The target is the PqqD family peptide modification chaperone from Niveispirillum sp. SYP-B3756.

Target sequence: MFLLQTGAIMTITSETRISQASPPPLFSEVDDEVVMLDVISGCYYNLDPVGSDIWKRLQNVMSVGELCAALQRDYNADAETIQHDVIPWLDQMLERDLIIIIN

Starting nanobody, numbered sequentially along its chain: EVQLVESGGGQVETGGSLRLSCQASGSTLPIKAMAWFRQRPGKEREFVATILLETGKPTYGSSVKGRFTISRDNAKSTVYLQMNSLKPEDTAVYYCYARMRGRASWGQGTQVTVSS

Folding the sequences together gives this model.
């Protein structure tokens, strides 16, 4: 039997290290938006320009804190706004198997 | 940490068959999918086949569709790749892959060699 551990939840914190899934989905960029095919699930995804920017940064491993700091700087937004928007987005990307947690 | 152990690789003549096995153990998270990838000489690792463990739904790469069959035995935590009608182009190291939420693991690989 494959292991089933119901109720196991990975919590995202500022110290959580993340990157694109390995292997990454097939993707290309159209008009500043990433279009992806995940061959494992057979699903297609389209990211808006901000999500596409985050996606490309995650070609390299970063902590959530590092990502949020970079976004605050690059989008001239306060920390609370960035964390409020980024954490749910990352959780959605985890549910879609588009990113992974390192360590 | 999930561990994946492949077996069943070897040498076979063109037109022959082999069956690969991959047994998973030690996972603390439910495994959502298992897959086979391969790395042909001088090429990047490429997708071969996947099976979703909840539904049993398989998907295949175009170069192997109709010749390869992926299957699972949930009781043994094992997936299989039945490879029929093998061609020299199928020569590669075959890697087992497991996907959990936010995690992925690779096996060490097993060599398949198809001689003319």
């Amino acid at each position: 039997m494959f292991l089933l551990q119901t109720g196991a939840i990975m919590t995202i914190t500022s110290e959580t290290r993340i990157s694109q899934a390995s292997p990454p989905p097939l993707f290309s960029e159209v008009d500043d938006e990433v279009v992806m095919l995940d061959v494992i699930s057979g699903c297609y995804y389209n990211l808006d320009p901000v999500g596409s920017d985050i996606w490309k940064r995650l070609q390299n491993v970063m902590s959530v804190g590092e990502l949020c700091a970079a976004l605050q700087r690059d989008y001239n937004a306060d920390a609370e706004t960035i964390q409020h928007d980024v954490i749910p987005w990352l959780d959605q990307m985890l549910e879609r198997d588009l990113i992974i947690i390192i360590n | 940490e999930v561990q994946l152990v492949e077996s069943g690789g070897g040498q076979v003549e063109t037109g022959g068959s082999l069956r690969l096995s991959c047994q998973a153990s030690g996972s603390t998270l439910p495994i959502k999918a298992m897959a086979w990838f391969r790395q042909r000489p001088g090429k990047e690792r490429e997708f071969v086949a996947t099976i979703l463990l909840e539904t049993g739904k398989p998907t295949y790469g175009s170069s192997v569709k109709g010749r390869f069959t992926i299957s699972r035995d949930n009781a043994k935590s094992t997936v299989y790749l039945q490879m029929n009608s093998l061609k020299p182009e199928d020569t590669a190291v075959y890697y087992c892959y497991a996907r959990m939420r936010g995690r992925a693991s690779w096996g060490q690989g097993t060599q398949v060699t198809v001689s003319s």

Every structure and every effect described here is a computer prediction, and none has been measured in the lab.

## Step 1: L52I

L52I, in the binder's CDR2, is predicted to be neutral. Leucine only grazes target I40, and isoleucine does the same. Framework A24 loses its contact with target F2 at no apparent cost. The starting design remains the parent, the design on which the next mutation is made.

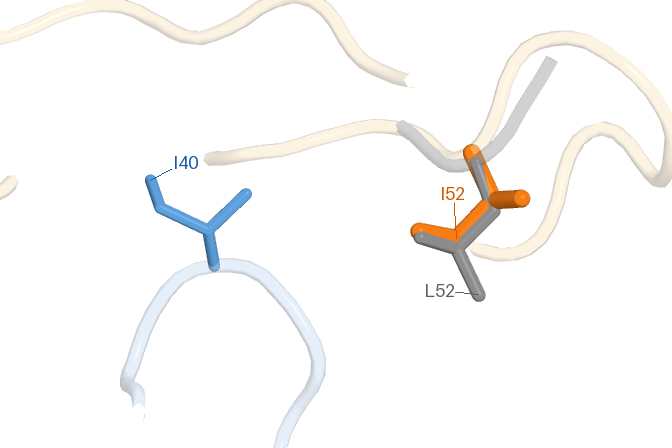
L52I beside target I40, with the old side chain in gray, the new one in orange and the target in blue. Throughout, dashed lines are the polar contacts of just the one model drawn; some don't hold up in repeat predictions, and the text doesn't count them.

## Step 2: R103I

R103I, in CDR3, is expected to help, and it is carried forward. The arginine hydrogen-bonds to the backbone of target I101, whereas isoleucine just brushes target I100.

Elsewhere, binder K32, T50 and R99 gain hydrogen bonds to the backbones of target E95, I40 and D97, respectively, while K32 and R99 lose their salt bridges to target D97. Since the isoleucine itself touches so little, the benefit may come from how the rest of the interface settles.

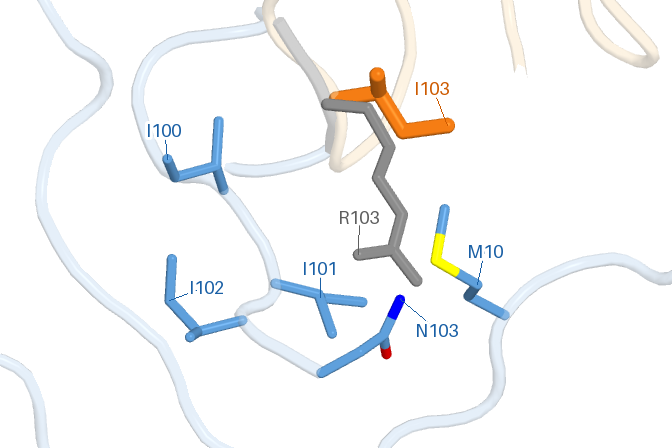
R103I with target M10 and the stretch from target I100 to N103.

## Step 3: L53M

The CDR2 mutation L53M is predicted to be deleterious, so the parent keeps its leucine. L53 rests against target F2, but methionine finds no lasting partner. Binder M34 and S77 also stop packing against F2, and T50 loses its hydrogen bond to target I40, although K32 recovers its salt bridge to target D97. With so many contacts shifting together, the cost cannot be assigned to any one.

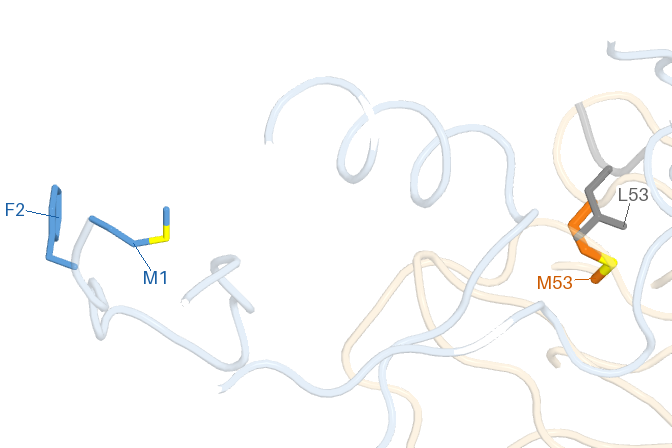
L53M near target M1 and F2.

## Step 4: G26S

In CDR1, G26S is predicted to be neutral and is not kept. Glycine has no consistent contact with the target, and serine only skims target L4 and Q5. A small polar group at the rim seems to add little.

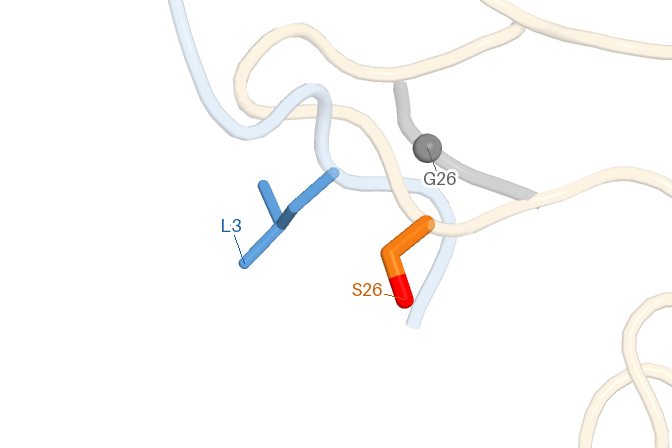
G26S near target L3, with the old binder superimposed on the new pose.

## Step 5: T50A

T50A, in CDR2, is predicted to be beneficial, and it joins R103I in the parent. Threonine lies against target I40 and hydrogen-bonds to its backbone. Alanine gives up the bond but keeps the nonpolar contact.

Binder P30 now meets target L4, and K32 regains its salt bridge to target D97, while R99 and R101 lose hydrogen bonds to that aspartate. A smaller side chain with no hydroxyl may accommodate the hydrophobic I40 more easily. The K32 bridge is unlikely to be the whole explanation, since it also appears in step 3.

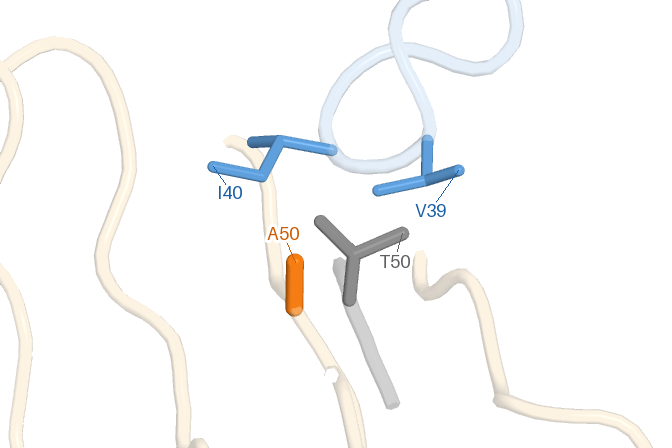
T50A beside target V39 and I40.

## Step 6: L53S

L53S is expected to make no real difference, and the parent stands. The short, polar serine loses leucine's contact with target F2. Binder M34 and N74 no longer pack against that ring, and P30 leaves target L4. This parent apparently tolerates looser packing around the target's N-terminus, a reminder that a visible contact need not be an important one.

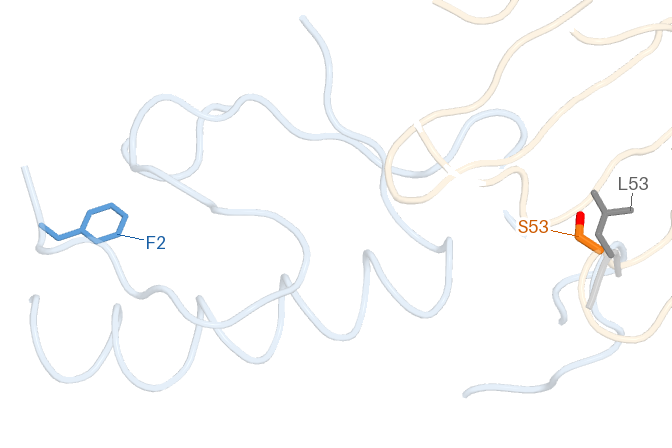
L53S and target F2.

## Step 7: A33K

A33K, in CDR1, is expected to hurt badly and is discarded. Alanine makes only glancing contact with target I40. Lysine lies against I40 and forms salt bridges with target D38 and D97, which looks attractive in isolation.

However, binder R99 loses its own bridge to D38, and binder K57 and T59 lose hydrogen bonds to the backbones of target S41 and V39. The lysine probably competes for an acidic site that R99 already serves, while its bulk disturbs the neighboring CDR2 contacts.

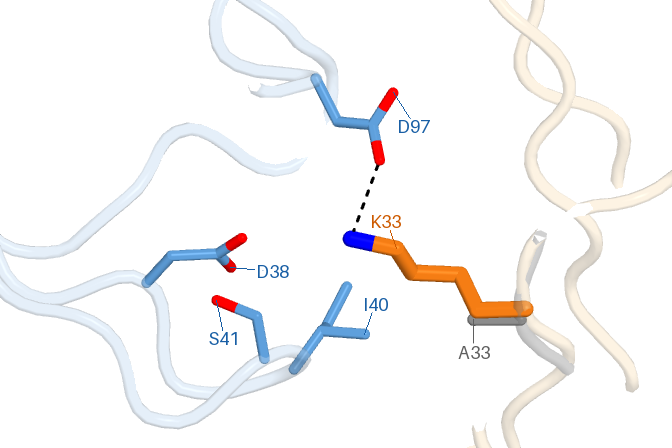
A33K among target D38, I40, S41 and D97.

## Step 8: L52I

Tried on the parent carrying T50A+R103I, L52I is again predicted to be neutral. Leucine now sits against target S41, and isoleucine preserves that contact, so the branching of this side chain seems unimportant. Binder P30 parts from target L4 without evident penalty. Leucine stays.

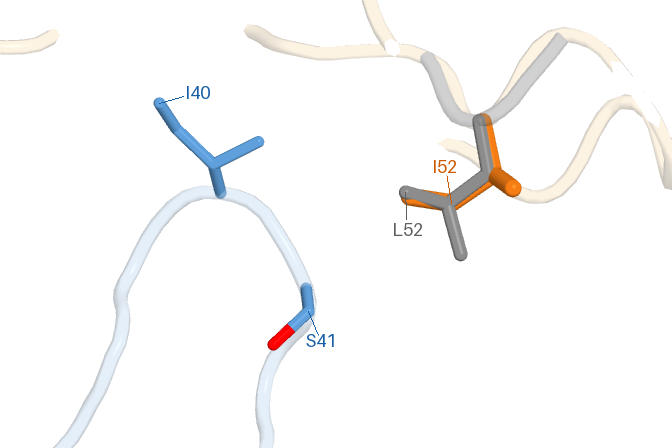
L52I beside target I40 and S41.

## Step 9: R101K

The CDR3 mutation R101K is predicted to be deleterious and is not adopted. Arginine forms salt bridges with D91 and E95 on a target helix and leans on target L94. Lysine retains all of these and adds packing against target M10 and E95, so the local contacts do not explain the result.

Farther away, binder K57 loses its hydrogen bond to target S41. Arginine's broad guanidinium group may also engage the acids with better geometry than lysine's single amine can.

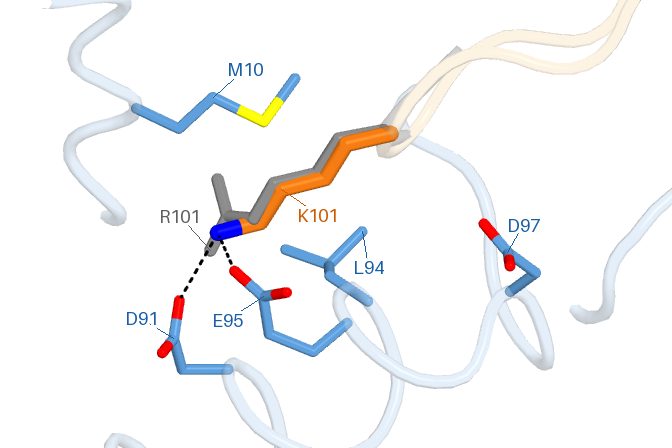
R101K with target M10, D91, L94, E95 and D97.

## Step 10: T59D

T59D, in CDR2, is expected to hurt, and threonine is retained. T59 hydrogen-bonds to the backbone of target V39 and I40, while aspartate scarcely reaches V39. Binder K57 also loses its bond to target S41, and P30 its contact with target L4.

A hydroxyl can donate a hydrogen bond to a backbone carbonyl, which a charged carboxylate cannot do. That difference plausibly makes aspartate a poor partner for this target loop.

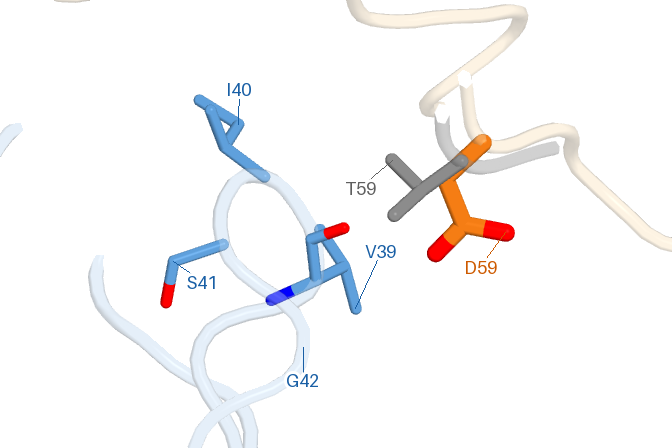
T59D along target V39, I40, S41 and G42.

## Step 11: L53I

The prediction for L53I is neutral, leaving the parent unchanged. Isoleucine covers target F2, as leucine does. The contact of binder P30 with target L4 disappears, as does the hydrogen bond from binder K57 to target S41. Because that bond can go without a clear cost, its loss alone probably does not explain steps 7, 9 or 10.

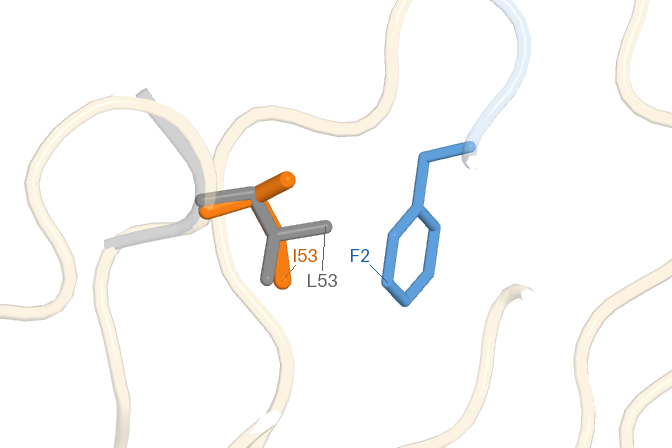
L53I next to target F2.

## Step 12: Y97R

At the base of CDR3, Y97R is predicted to be strongly deleterious and is dropped. Tyrosine hydrogen-bonds to the backbone of target S22 and sets its ring against target P23 and I40. Arginine keeps the hydrogen bond but loses the packing.

New contacts from binder A35 to target I40 and from binder I103 to target M10 do not compensate. The aromatic ring is probably what matters here, and a flexible, charged side chain is a poor substitute between nonpolar neighbors.

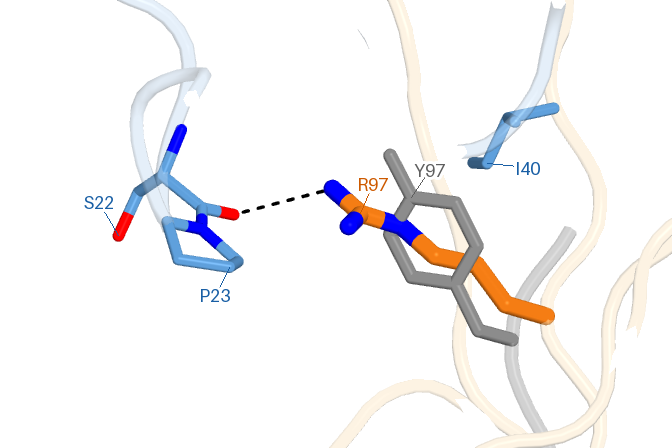
Y97R with target S22, P23 and I40.

## Step 13: R99G

R99G, in CDR3, is expected to hurt severely and is rejected. In the parent, R99 forms salt bridges with target D38 and D97 and lies against target I40. Glycine removes the whole side chain and makes the backbone more flexible. The variant cannot be placed reliably on the target, so its contacts are unknown, but the result suggests that R99 is an anchor.

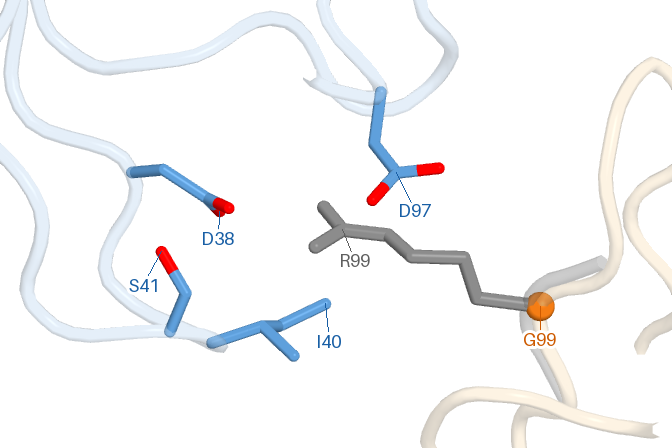
R99G superimposed on the parent's pose, with target D38, I40, S41 and D97.

## Step 14: R101N

A large deleterious effect is predicted for R101N, so arginine stays. Asparagine touches target M10 but loses the salt bridges to target D91 and E95 and the contact with L94. Binder R99 also loses its bridge to target D97. This shorter, uncharged residue costs more than lysine does, which points to a need for both reach and positive charge.

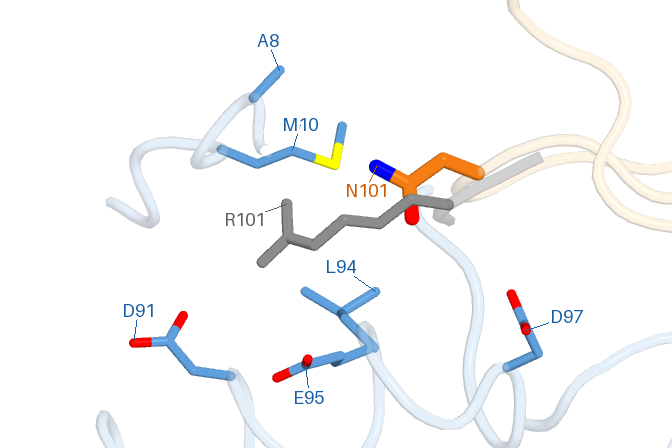
R101N with target A8, M10, D91, L94, E95 and D97.

## Step 15: R99P

R99P is predicted to be strongly deleterious and is set aside. Proline cannot replace arginine's salt bridges to target D38 and D97, and no trustworthy arrangement of the complex emerges. Glycine loosens a backbone and proline stiffens it, yet they fare alike. The simplest inference is that both suffer from the missing arginine side chain, though either could also distort CDR3.

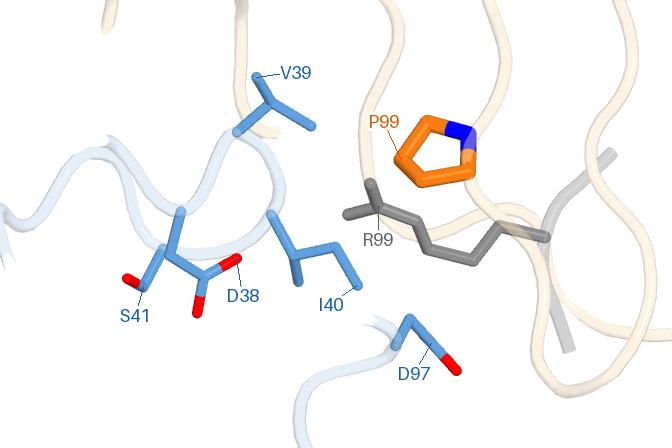
R99P superimposed on the parent's pose, with target D38 through S41 and D97.

## Step 16: R101S

R101S is expected to hurt greatly and is not carried forward. Serine makes only faint contact with target M10, L94 and D97, and the salt bridges to target D91 and E95 are gone. As with asparagine, binder R99 loses its bridge to D97 too. R101 may therefore help position its neighbor as well as grip the target helix.

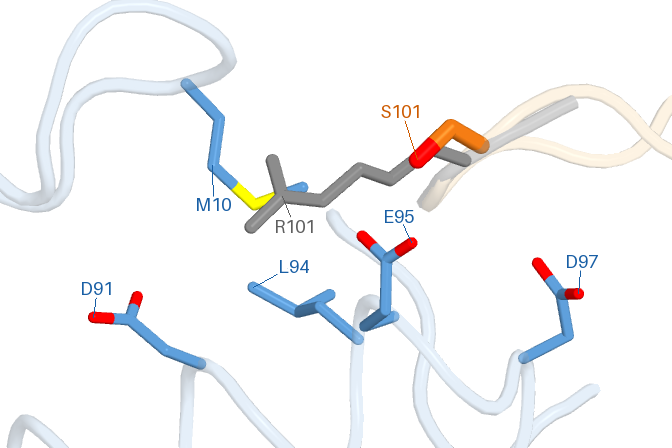
R101S among target M10, D91, L94, E95 and D97.

## Step 17: L53M

With T50A now in the parent, L53M is predicted to be neutral and is not kept. Methionine again fails to hold leucine's contact with target F2. Binder M34 and N74 lose their packing against F2, and P30 leaves target L4.

The same mutation is deleterious in step 3, where the parent differs only in having T50. There it also costs the threonine's hydrogen bond, which alanine cannot make in the first place. That may explain the difference, though variation between predictions could contribute.

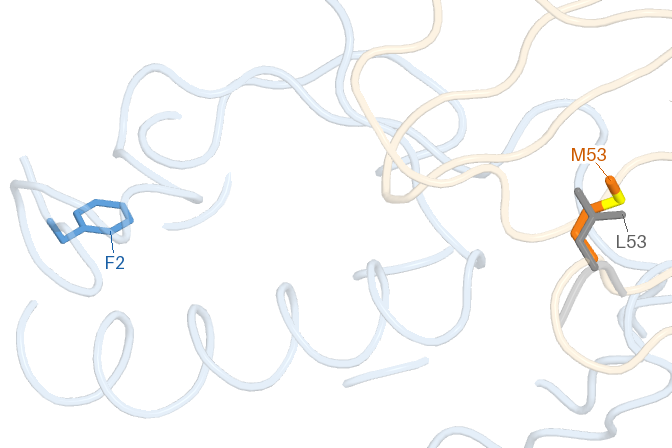
L53M beside target F2.

## What this target wants

The best design overall is T50A+R103I. It is predicted to improve on the starting nanobody, with moderate confidence in the modelled interface.

Final sequence: EVQLVESGGGQVETGGSLRLSCQASGSTLPIKAMAWFRQRPGKEREFVAAILLETGKPTYGSSVKGRFTISRDNAKSTVYLQMNSLKPEDTAVYYCYARMRGIASWGQGTQVTVSS

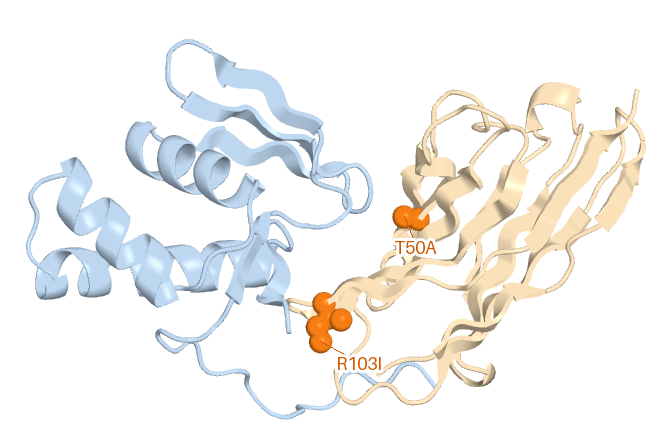
The final complex, with the target in pale blue, the binder in pale orange and the side chains from T50A+R103I as orange spheres.

The predictions favor an interface built around CDR3. Binder R99 pairs with target D38 and D97, and binder R101 with target D91 and E95. Arginine is preferred over every replacement tried at these positions, including lysine at 101. Binder Y97 supplies an aromatic surface against target P23 and I40, which a hydrogen bond alone does not appear to replace.

Around target I40, the predictions favor a small alanine at binder position 50 and a threonine at 59 that bonds to the target backbone. At binder position 103 they prefer isoleucine to arginine, although it makes little direct contact. Framework F37, F47 and W106 add packing across target P23, V39 and I40, and binder G102 pairs backbone to backbone with target I101, but no step tests these residues.

Binder positions 26 and 52 tolerate the modest changes tried, as does 53 once A50 is present, and none offers a predicted gain. The changes to avoid are short, uncharged replacements for R99 or R101, arginine in place of the Y97 ring, aspartate at 59, and a lysine at 33 that reaches for acids already paired with R99.